Designing an antibody against a PqqD family protein

This site on an actinomycete PqqD family protein mixes acidic side chains with nonpolar ones on a largely helical surface. A binder has to cover the greasy parts while offering partners to the carboxylates it shields from water.

Target sequence: MTPDSVPVPRLDVRFRNIRGQVLIARGEDALELTEAAAFVFRRIDGTRTVRRIGEELAAEYGIGADEAVTDAGDVLTHLAEAGFIGVEAPSS

Starting antibody Fv: VH: QVQLVQSGAEVKKPGASVKVSCKASGYTFINHPMHWVRQAPGQGLEWMGRIDAGDGETKYAPRLQDRVTMTRDTSTSTVYMELSSLRSEDTAVYYCARGRVAFHQIAYWGQGTTVTVSS VL: DVVMTQSPLSLPVTLGQPASISCKSSQSLQDKFGFNYLNWFQQRPGQSPRRLIYEASTRASGVPDRFSGSGSGTDFTLKISRVEAEDVGVYYCMQDFQLPFTFGQGTRLEIK

Structure prediction before any mutation:
Amino acid sequence: MTPDSVPVPRLDVRFRNIRGQVLIARGEDALELTEAAAFVFRRIDGTRTVRRIGEELAAEYGIGADEAVTDAGDVLTHLAEAGFIGVEAPSS
Amino acid sequence: QVQLVQSGAEVKKPGASVKVSCKASGYTFINHPMHWVRQAPGQGLEWMGRIDAGDGETKYAPRLQDRVTMTRDTSTSTVYMELSSLRSEDTAVYYCARGRVAFHQIAYWGQGTTVTVSS
Amino acid sequence: DVVMTQSPLSLPVTLGQPASISCKSSQSLQDKFGFNYLNWFQQRPGQSPRRLIYEASTRASGVPDRFSGSGSGTDFTLKISRVEAEDVGVYYCMQDFQLPFTFGQGTRLEIK
């Protein structure tokens, strides 16, 4: 994923949030997220770019924007490759 | 910018304890795990454990778990690693290293603290 | 514990020539989604380690593109396409698949 990519939520993903930890499941697959990875997951709405999600992560977790965009992008790439989210091309 | 500034070199006798500090700045301290890794002279790297700076939860390497204690002070953004019952083989450079916010990966390293254990 | 084995342990290289370092794990570092929990660090003389590569093949921010990582499962490789003088140091692989995290023995790269 690039910073201009737009991640898309999947309706068949289930989740449970306990003290900022999220377990997400789709069919037989399950994935535990860190608190910050869960924050990134919850920002996915089909309109936010990776860059915007990263900037929101930076503000919430008090880290530099470049680090946060990289971390958010890595989380979103993992989620997409594991089949928990979709990705659309960026729109201008 | 992330900075991890460690306490100064220590010289200890066998059987003593050492407590190394690592002061963090340039990020929100409670949001990142802190790892400790050591390197004996001319040797490779050994992971000692990690502490969650937010809730204080620790995970230690099994080889060290009965001698190592990691703590943190959120008011000073500082983590501590204490190693007890020191032996000569504990002579090493001790590094703190910050994990990524969304992953458990080691990302940024402190400058290192030399601990020398000699009889 | 996962045992990490590097080869070679000593790597003399002529400036401008490629270098290649192997890292093998005693068990697979790949999860059911295909992610490989293997990292590469560089330690220049007298300095702290620096992250080069994570997840087997992803370069960390600020790492020159002459560094590349590849491999999966139990077999991984770090390559330097054209060695520069600043690349002198020791290179470590590390697995973060399971606790305790473990490192390879290190590969010392020197300019001959």

All structures and changes in binding described here are computed, and none has been checked by experiment. H: and L: mark the antibody's heavy and light chains, unprefixed residues belong to the target, and numbering runs sequentially along each chain.

At the start, CDR-H3 pairs H:Arg98 with Glu67 and H:Arg100 with Asp71 and Asp74. CDR-H1 meets the target around Tyr61, and the light chain covers the region around His78. Each variant is made from and compared with the current lead, initially this design.

What happens with H:V101L/H:A102S in CDR-H3?

Prediction: The variant ranks higher and becomes the current lead. H:Val101 touched Tyr61 and Asp71, whereas the longer leucine reaches a nonpolar cluster of Ala36, Leu57, Tyr61 and Ile63. H:Ser102 keeps alanine's backbone hydrogen bond to Thr34, rests against Ala37 and adds hydrogen bonds to Asp71. Both swaps look chemically well matched, but their contributions cannot be separated.

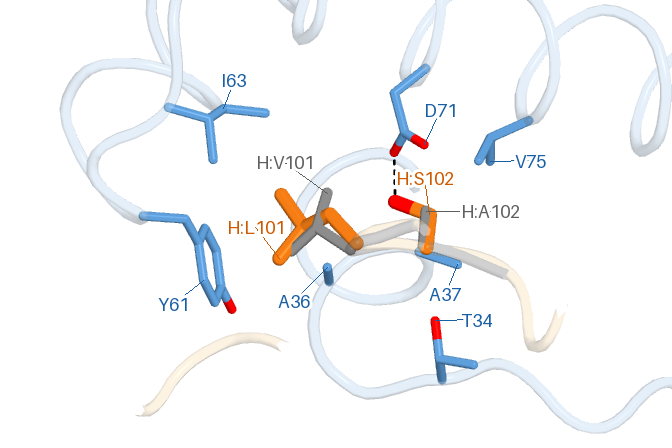
H:V101L/H:A102S, with old side chains gray, new ones orange and target residues, including Thr34, Tyr61, Ile63 and Asp71, blue. Here and below, any dashes link polar atoms that lie close in one sampled model; the discussion ignores those that don't recur across predictions.

How does H:T28Q/H:R100Y/L:K32F fare?

Prediction: It ranks far lower, and no reliable bound structure emerges. In the lead, H:Thr28 in CDR-H1 hydrogen-bonds to the backbone of Tyr61 and Gly62, and L:Lys32 in CDR-L1 grazes Ala30. Neutral tyrosine cannot replace the salt bridges from H:Arg100 to Asp71 and Asp74, a plausible part of the loss.

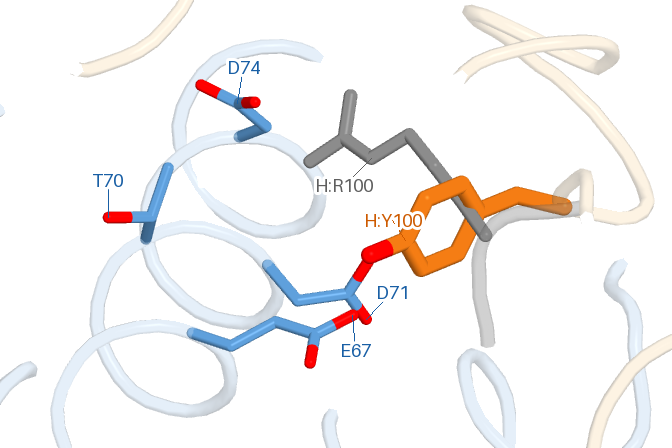
H:R100Y overlaid on the lead's pose, near Glu67, Asp71 and Asp74.

What follows from H:R98L/H:R100W/H:Y108A, all in CDR-H3?

Prediction: Predicted affinity is far lower, and the binding geometry is uncertain. The swaps remove both arginines that pair with the acidic helix, along with the H:Tyr108 ring lying against Glu67. Uncharged replacements probably leave these carboxylates poorly compensated.

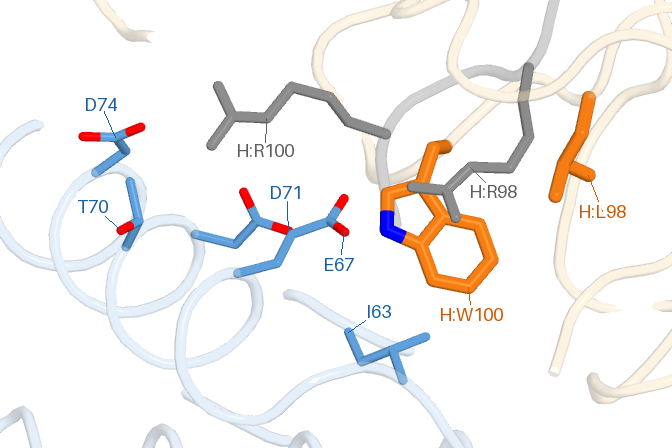
H:R98L/H:R100W with Ile63, Glu67, Asp71 and Asp74.

What does H:I30T do in CDR-H1?

Prediction: The ranking is essentially unchanged, and the swap is not kept. Neither residue makes lasting contact with the target. Nearby H:Thr28 loses a hydrogen bond to the Gly62 backbone, apparently at little cost.

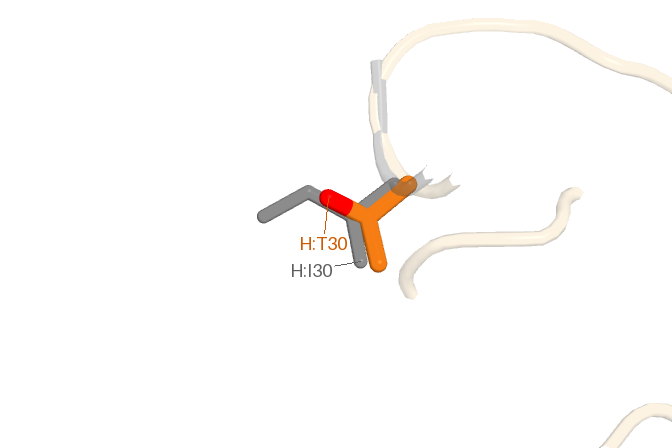
H:I30T, with no target residue close enough to draw.

Where does H:T28W/H:S102L/L:F35H rank?

Prediction: Lower than the lead. H:Trp28 lies against Glu60, Tyr61 and Gly62, keeping the main-chain hydrogen bond but losing those of threonine's hydroxyl. H:Leu102 trades hydrogen bonds to Thr34 and Asp71 for wider packing. In CDR-L1, L:His35 hydrogen-bonds to Glu81 but gives up Ala82, while L:Phe33 loses Asp29 and Leu31. Covering Asp71 with a nonpolar side chain may be one of several costs.

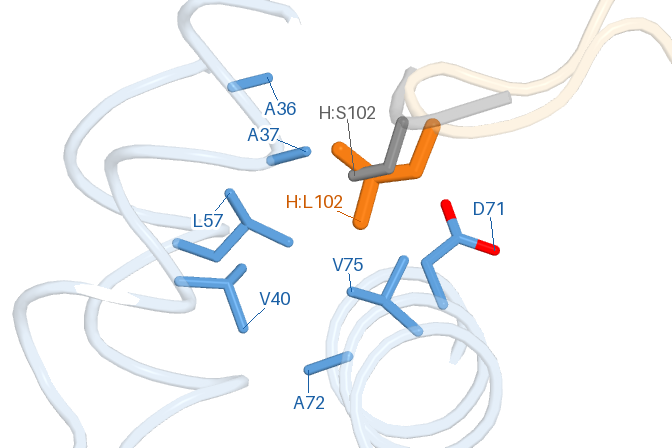
H:S102L among Ala36, Ala37, Asp71 and Val75.

What is the effect of H:R98H/H:L101Y?

Prediction: The pair ranks far lower, with no dependable model of the complex. Histidine, shorter and mostly neutral, is a poor substitute in the Glu67 salt bridge. Tyrosine may also be too bulky for leucine's place among Ala36, Leu57, Tyr61 and Ile63.

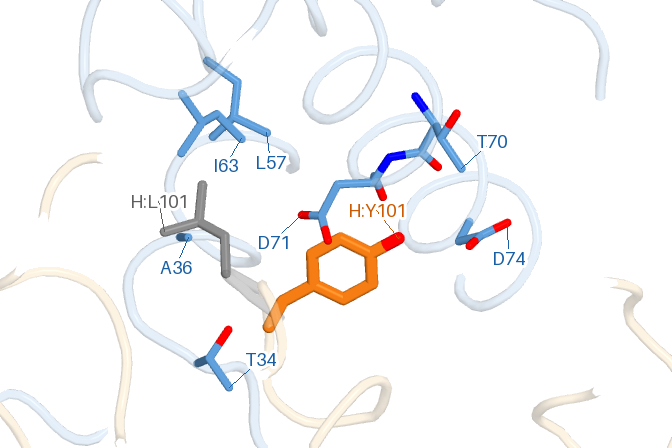
H:L101Y superimposed on the lead's pose, near Ala36, Leu57, Ile63 and Asp71.

How does H:P33I in CDR-H1 compare?

Prediction: Predicted affinity is higher, making this the current lead. Neither proline nor isoleucine steadily touches the target, and H:Thr28 loses a hydrogen bond to Gly62, so the contacts do not explain the gain. Replacing a rigid proline might let the loop settle differently.

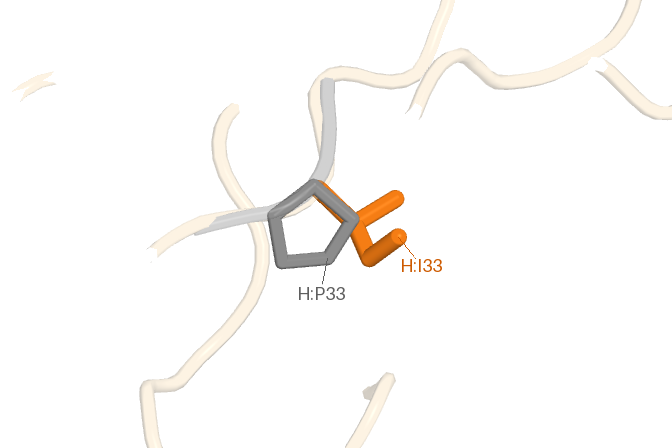
H:P33I, with no target residue within drawing range.

What comes of H:Y27S/H:S102D?

Prediction: It ranks far lower and cannot be placed on the target with confidence. H:Tyr27 in CDR-H1 only brushed Gly62 and Ile63, though it may support its loop. Aspartate puts a negative charge where H:Ser102 hydrogen-bonded to Asp71, so repulsion is a likely contributor.

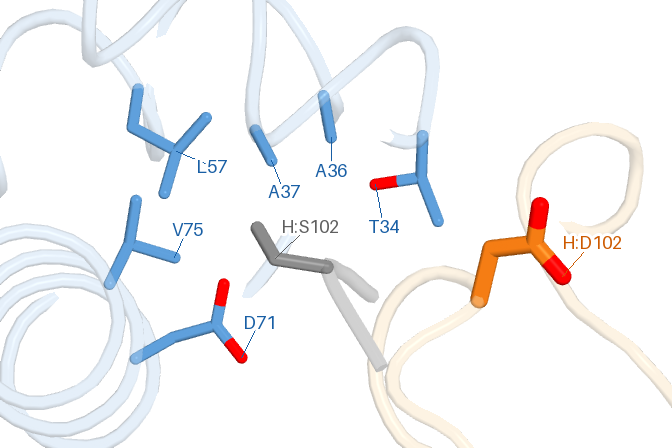
H:S102D overlaid on the lead's pose, beside Thr34, Ala37 and Asp71.

And H:T28H/H:S102K/L:K32F?

Prediction: Far lower as well, again without a trustworthy structure. The lead has H:Thr28 against Gly62 and L:Lys32 skimming Asp29 and Ala30. Lysine at H:102 would complement the charge of Asp71, but may be too long for the space serine occupies. The accompanying swaps leave the cause open.

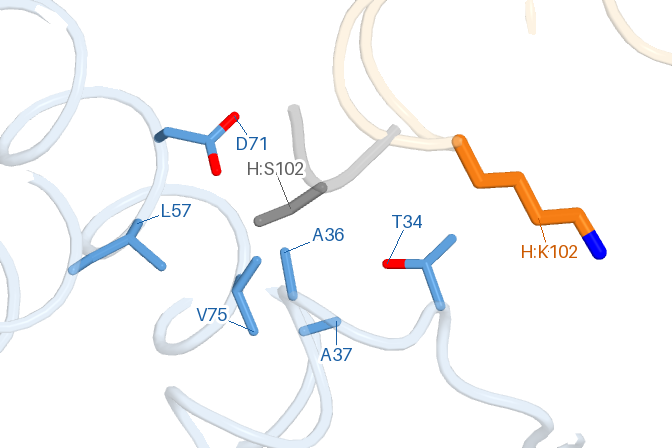
H:S102K set on the lead's pose, near Thr34, Ala36, Asp71 and Val75.

What results from H:S102A/H:H104G?

Prediction: The variant ranks lower. H:Ala102 retains the backbone bond to Thr34 but loses the bonds to Asp71 and the contact with Ala37. Glycine removes the faint touch of H:His104 on Thr34 and may loosen CDR-H3. This fits a useful role for the serine hydroxyl without isolating it.

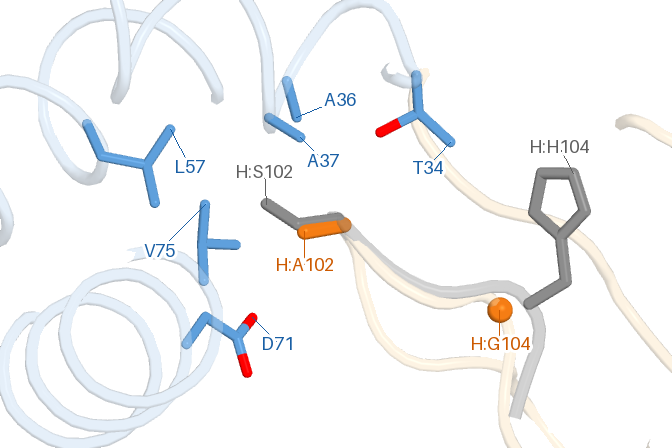
H:S102A/H:H104G with Thr34, Ala37 and Asp71.

How does the design respond to H:E57D/H:G99E/H:A107M?

Prediction: It ranks higher, and all three swaps pass into the current lead. H:Met107 in CDR-H3 reaches Glu67, where alanine made no lasting contact. H:57 in CDR-H2 and H:99 in CDR-H3 have no stable target contact before or after. Elsewhere, H:Tyr108 gains a hydrogen bond to Glu67, H:Arg100 packs against Asp74, and H:His104 settles on Thr34. CDR-H3 may be better seated, though no single swap can take the credit.

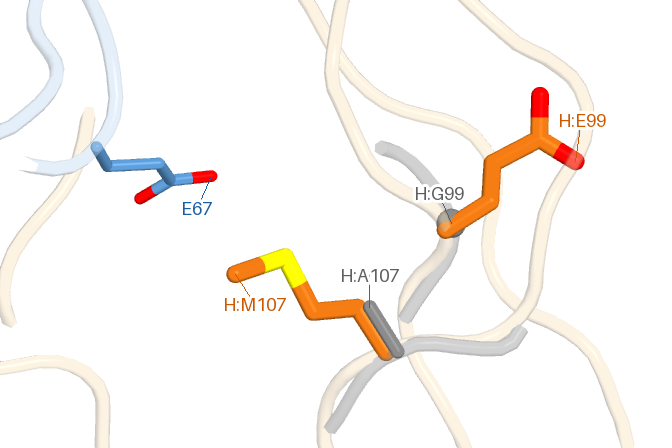
H:G99E/H:A107M shown with Glu67.

What does H:H32Y/H:F103Y/L:E55Y do?

Prediction: Predicted affinity is far lower. H:Tyr32 rests on Ile63, which histidine only grazed. H:Phe103 lay against Asp74, Val75 and His78, and tyrosine now hydrogen-bonds to His78 and to the backbone of the other two. In CDR-L2, L:Tyr55 scarcely reaches His78, losing glutamate's hydrogen bond and packing. The new bonds may not repay that loss and the cost of burying a hydroxyl.

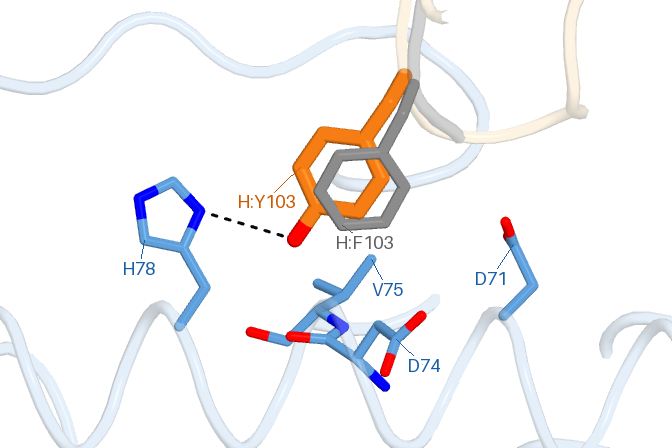
H:F103Y beside Asp74, Val75 and His78.

Where does L:F35M land?

Prediction: About level with the lead, which stays. L:Phe35 covers His78, Glu81 and Ala82, while methionine keeps only His78, and L:Glu55 stops packing against that histidine. The lost contacts seem to contribute little.

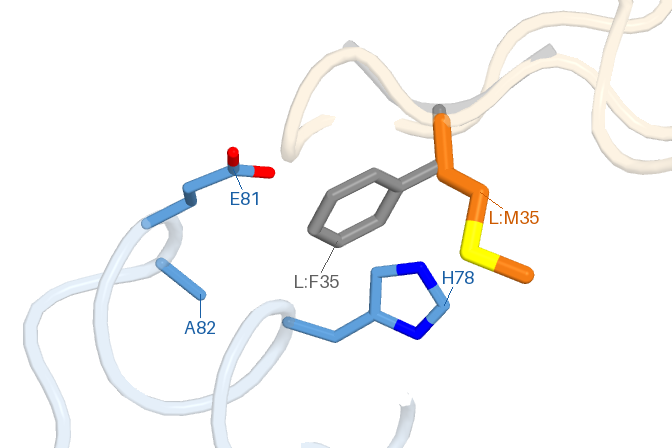
L:F35M with His78, Glu81 and Ala82.

What about H:R98Q/H:F103N/L:K32T?

Prediction: This variant ranks far lower, its bound arrangement unresolved. Glutamine removes the charge that paired with Glu67, and asparagine lacks the broad ring that covered Asp74, Val75 and His78. Either loss probably outweighs altering the marginal contact between L:Lys32 and Ala30.

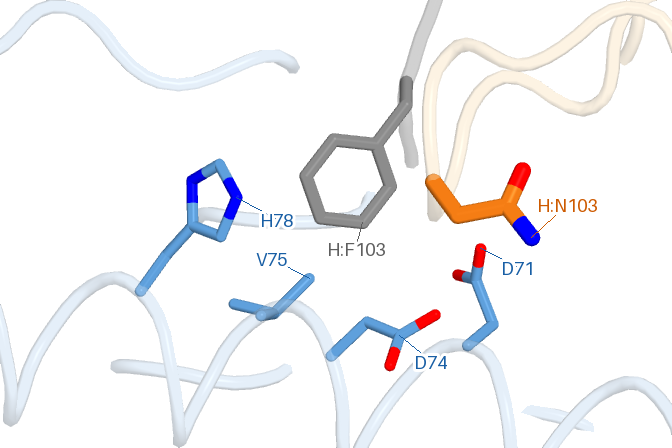
H:F103N overlaid on the lead's pose, near Asp74, Val75 and His78.

How does L:F35K fare?

Prediction: Predicted affinity is about the same, so phenylalanine stays. Like methionine, lysine touches only His78, and L:Glu55 again loses its packing there. No salt bridge to Glu81 appears. The position seems tolerant of quite different side chains.

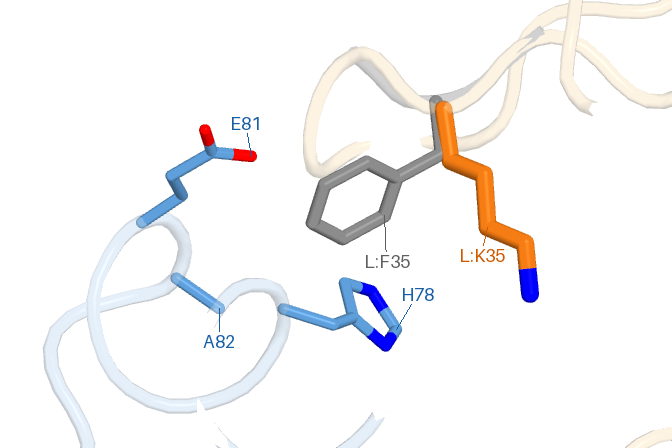
L:F35K next to His78, Glu81 and Ala82.

What happens with H:L101N/L:K32L?

Prediction: It ranks far lower. H:Asn101 keeps Tyr61 and Ile63 and hydrogen-bonds to Asp71, but no longer reaches Ala36 or Leu57. L:Leu32 loses lysine's slight contact with Ala30, and H:Thr28 stops packing against Gly62. The likeliest reading is that a polar bond cannot make up for leaving the nonpolar cluster partly unfilled.

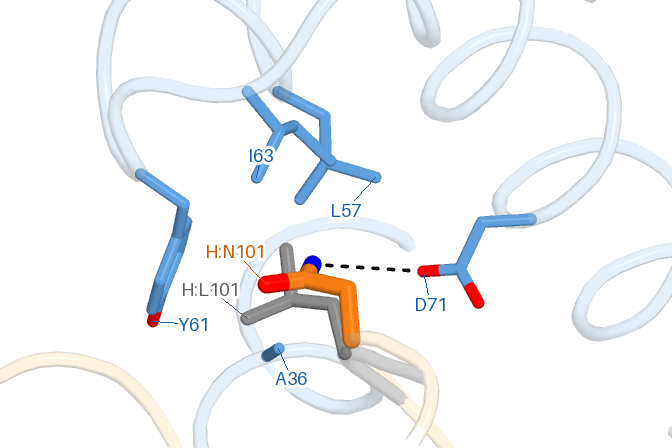
H:L101N among Ala36, Leu57, Tyr61, Ile63 and Asp71.

What is the effect of H:S102I alone?

Prediction: Predicted affinity is lower. Isoleucine contacts Ala36, Ala37, Asp71 and Val75 but forfeits the hydrogen bonds to Thr34 and Asp71, and H:His104 slips off Thr34. This single swap echoes the leucine variant and suggests that small size and hydrogen bonding matter more here than extra packing.

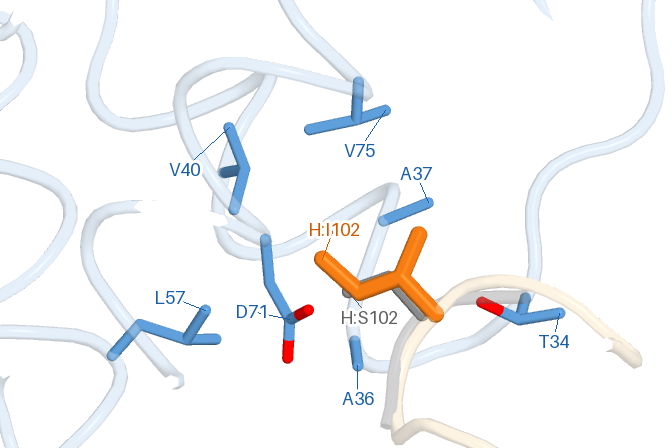
H:S102I with Thr34, Ala36, Ala37, Asp71 and Val75.

The best design overall carries H:P33I/H:E57D/H:G99E/H:V101L/H:A102S/H:A107M. It ranks far higher than the start, and its interface is modelled with confidence.

Final sequence: VH: QVQLVQSGAEVKKPGASVKVSCKASGYTFINHIMHWVRQAPGQGLEWMGRIDAGDGDTKYAPRLQDRVTMTRDTSTSTVYMELSSLRSEDTAVYYCARERLSFHQIMYWGQGTTVTVSS VL: DVVMTQSPLSLPVTLGQPASISCKSSQSLQDKFGFNYLNWFQQRPGQSPRRLIYEASTRASGVPDRFSGSGSGTDFTLKISRVEAEDVGVYYCMQDFQLPFTFGQGTRLEIK

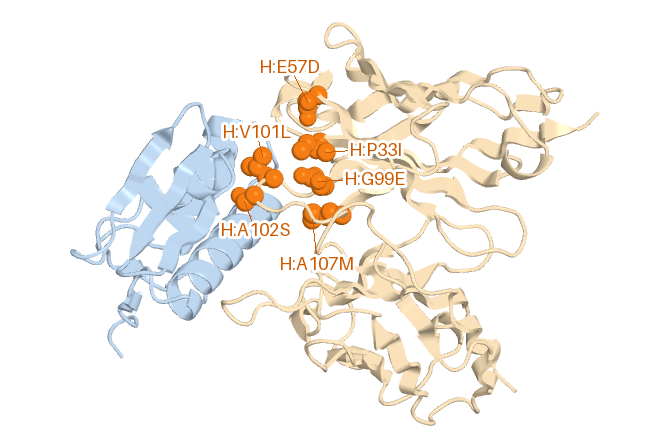
The final complex, with the target pale blue, the binder pale orange and side chains that differ from the start as orange spheres.

The predictions favor a CDR-H3 that matches both sides of this target's chemistry: arginines at H:98 and H:100 for Glu67, Asp71 and Asp74, leucine at H:101 for the nonpolar cluster, a small hydrogen-bonding serine at H:102, and phenylalanine at H:103 against Val75 and His78. Most of these preferences are inferred from combined swaps. Isoleucine is favored over proline at H:33, as is the combination that brings H:Met107 and H:Tyr108 onto Glu67.

Around this core, the modelled interface keeps H:Thr28 on Gly62, H:Asn31 on Tyr61, L:Phe33 against Leu31 and Phe84, L:Tyr54 on Asp74 and L:Glu55 on His78, while L:35 has room to vary. The predictions argue against neutralizing the arginines, placing polar side chains at H:101 or H:103, and putting anything bulky or charged at H:102.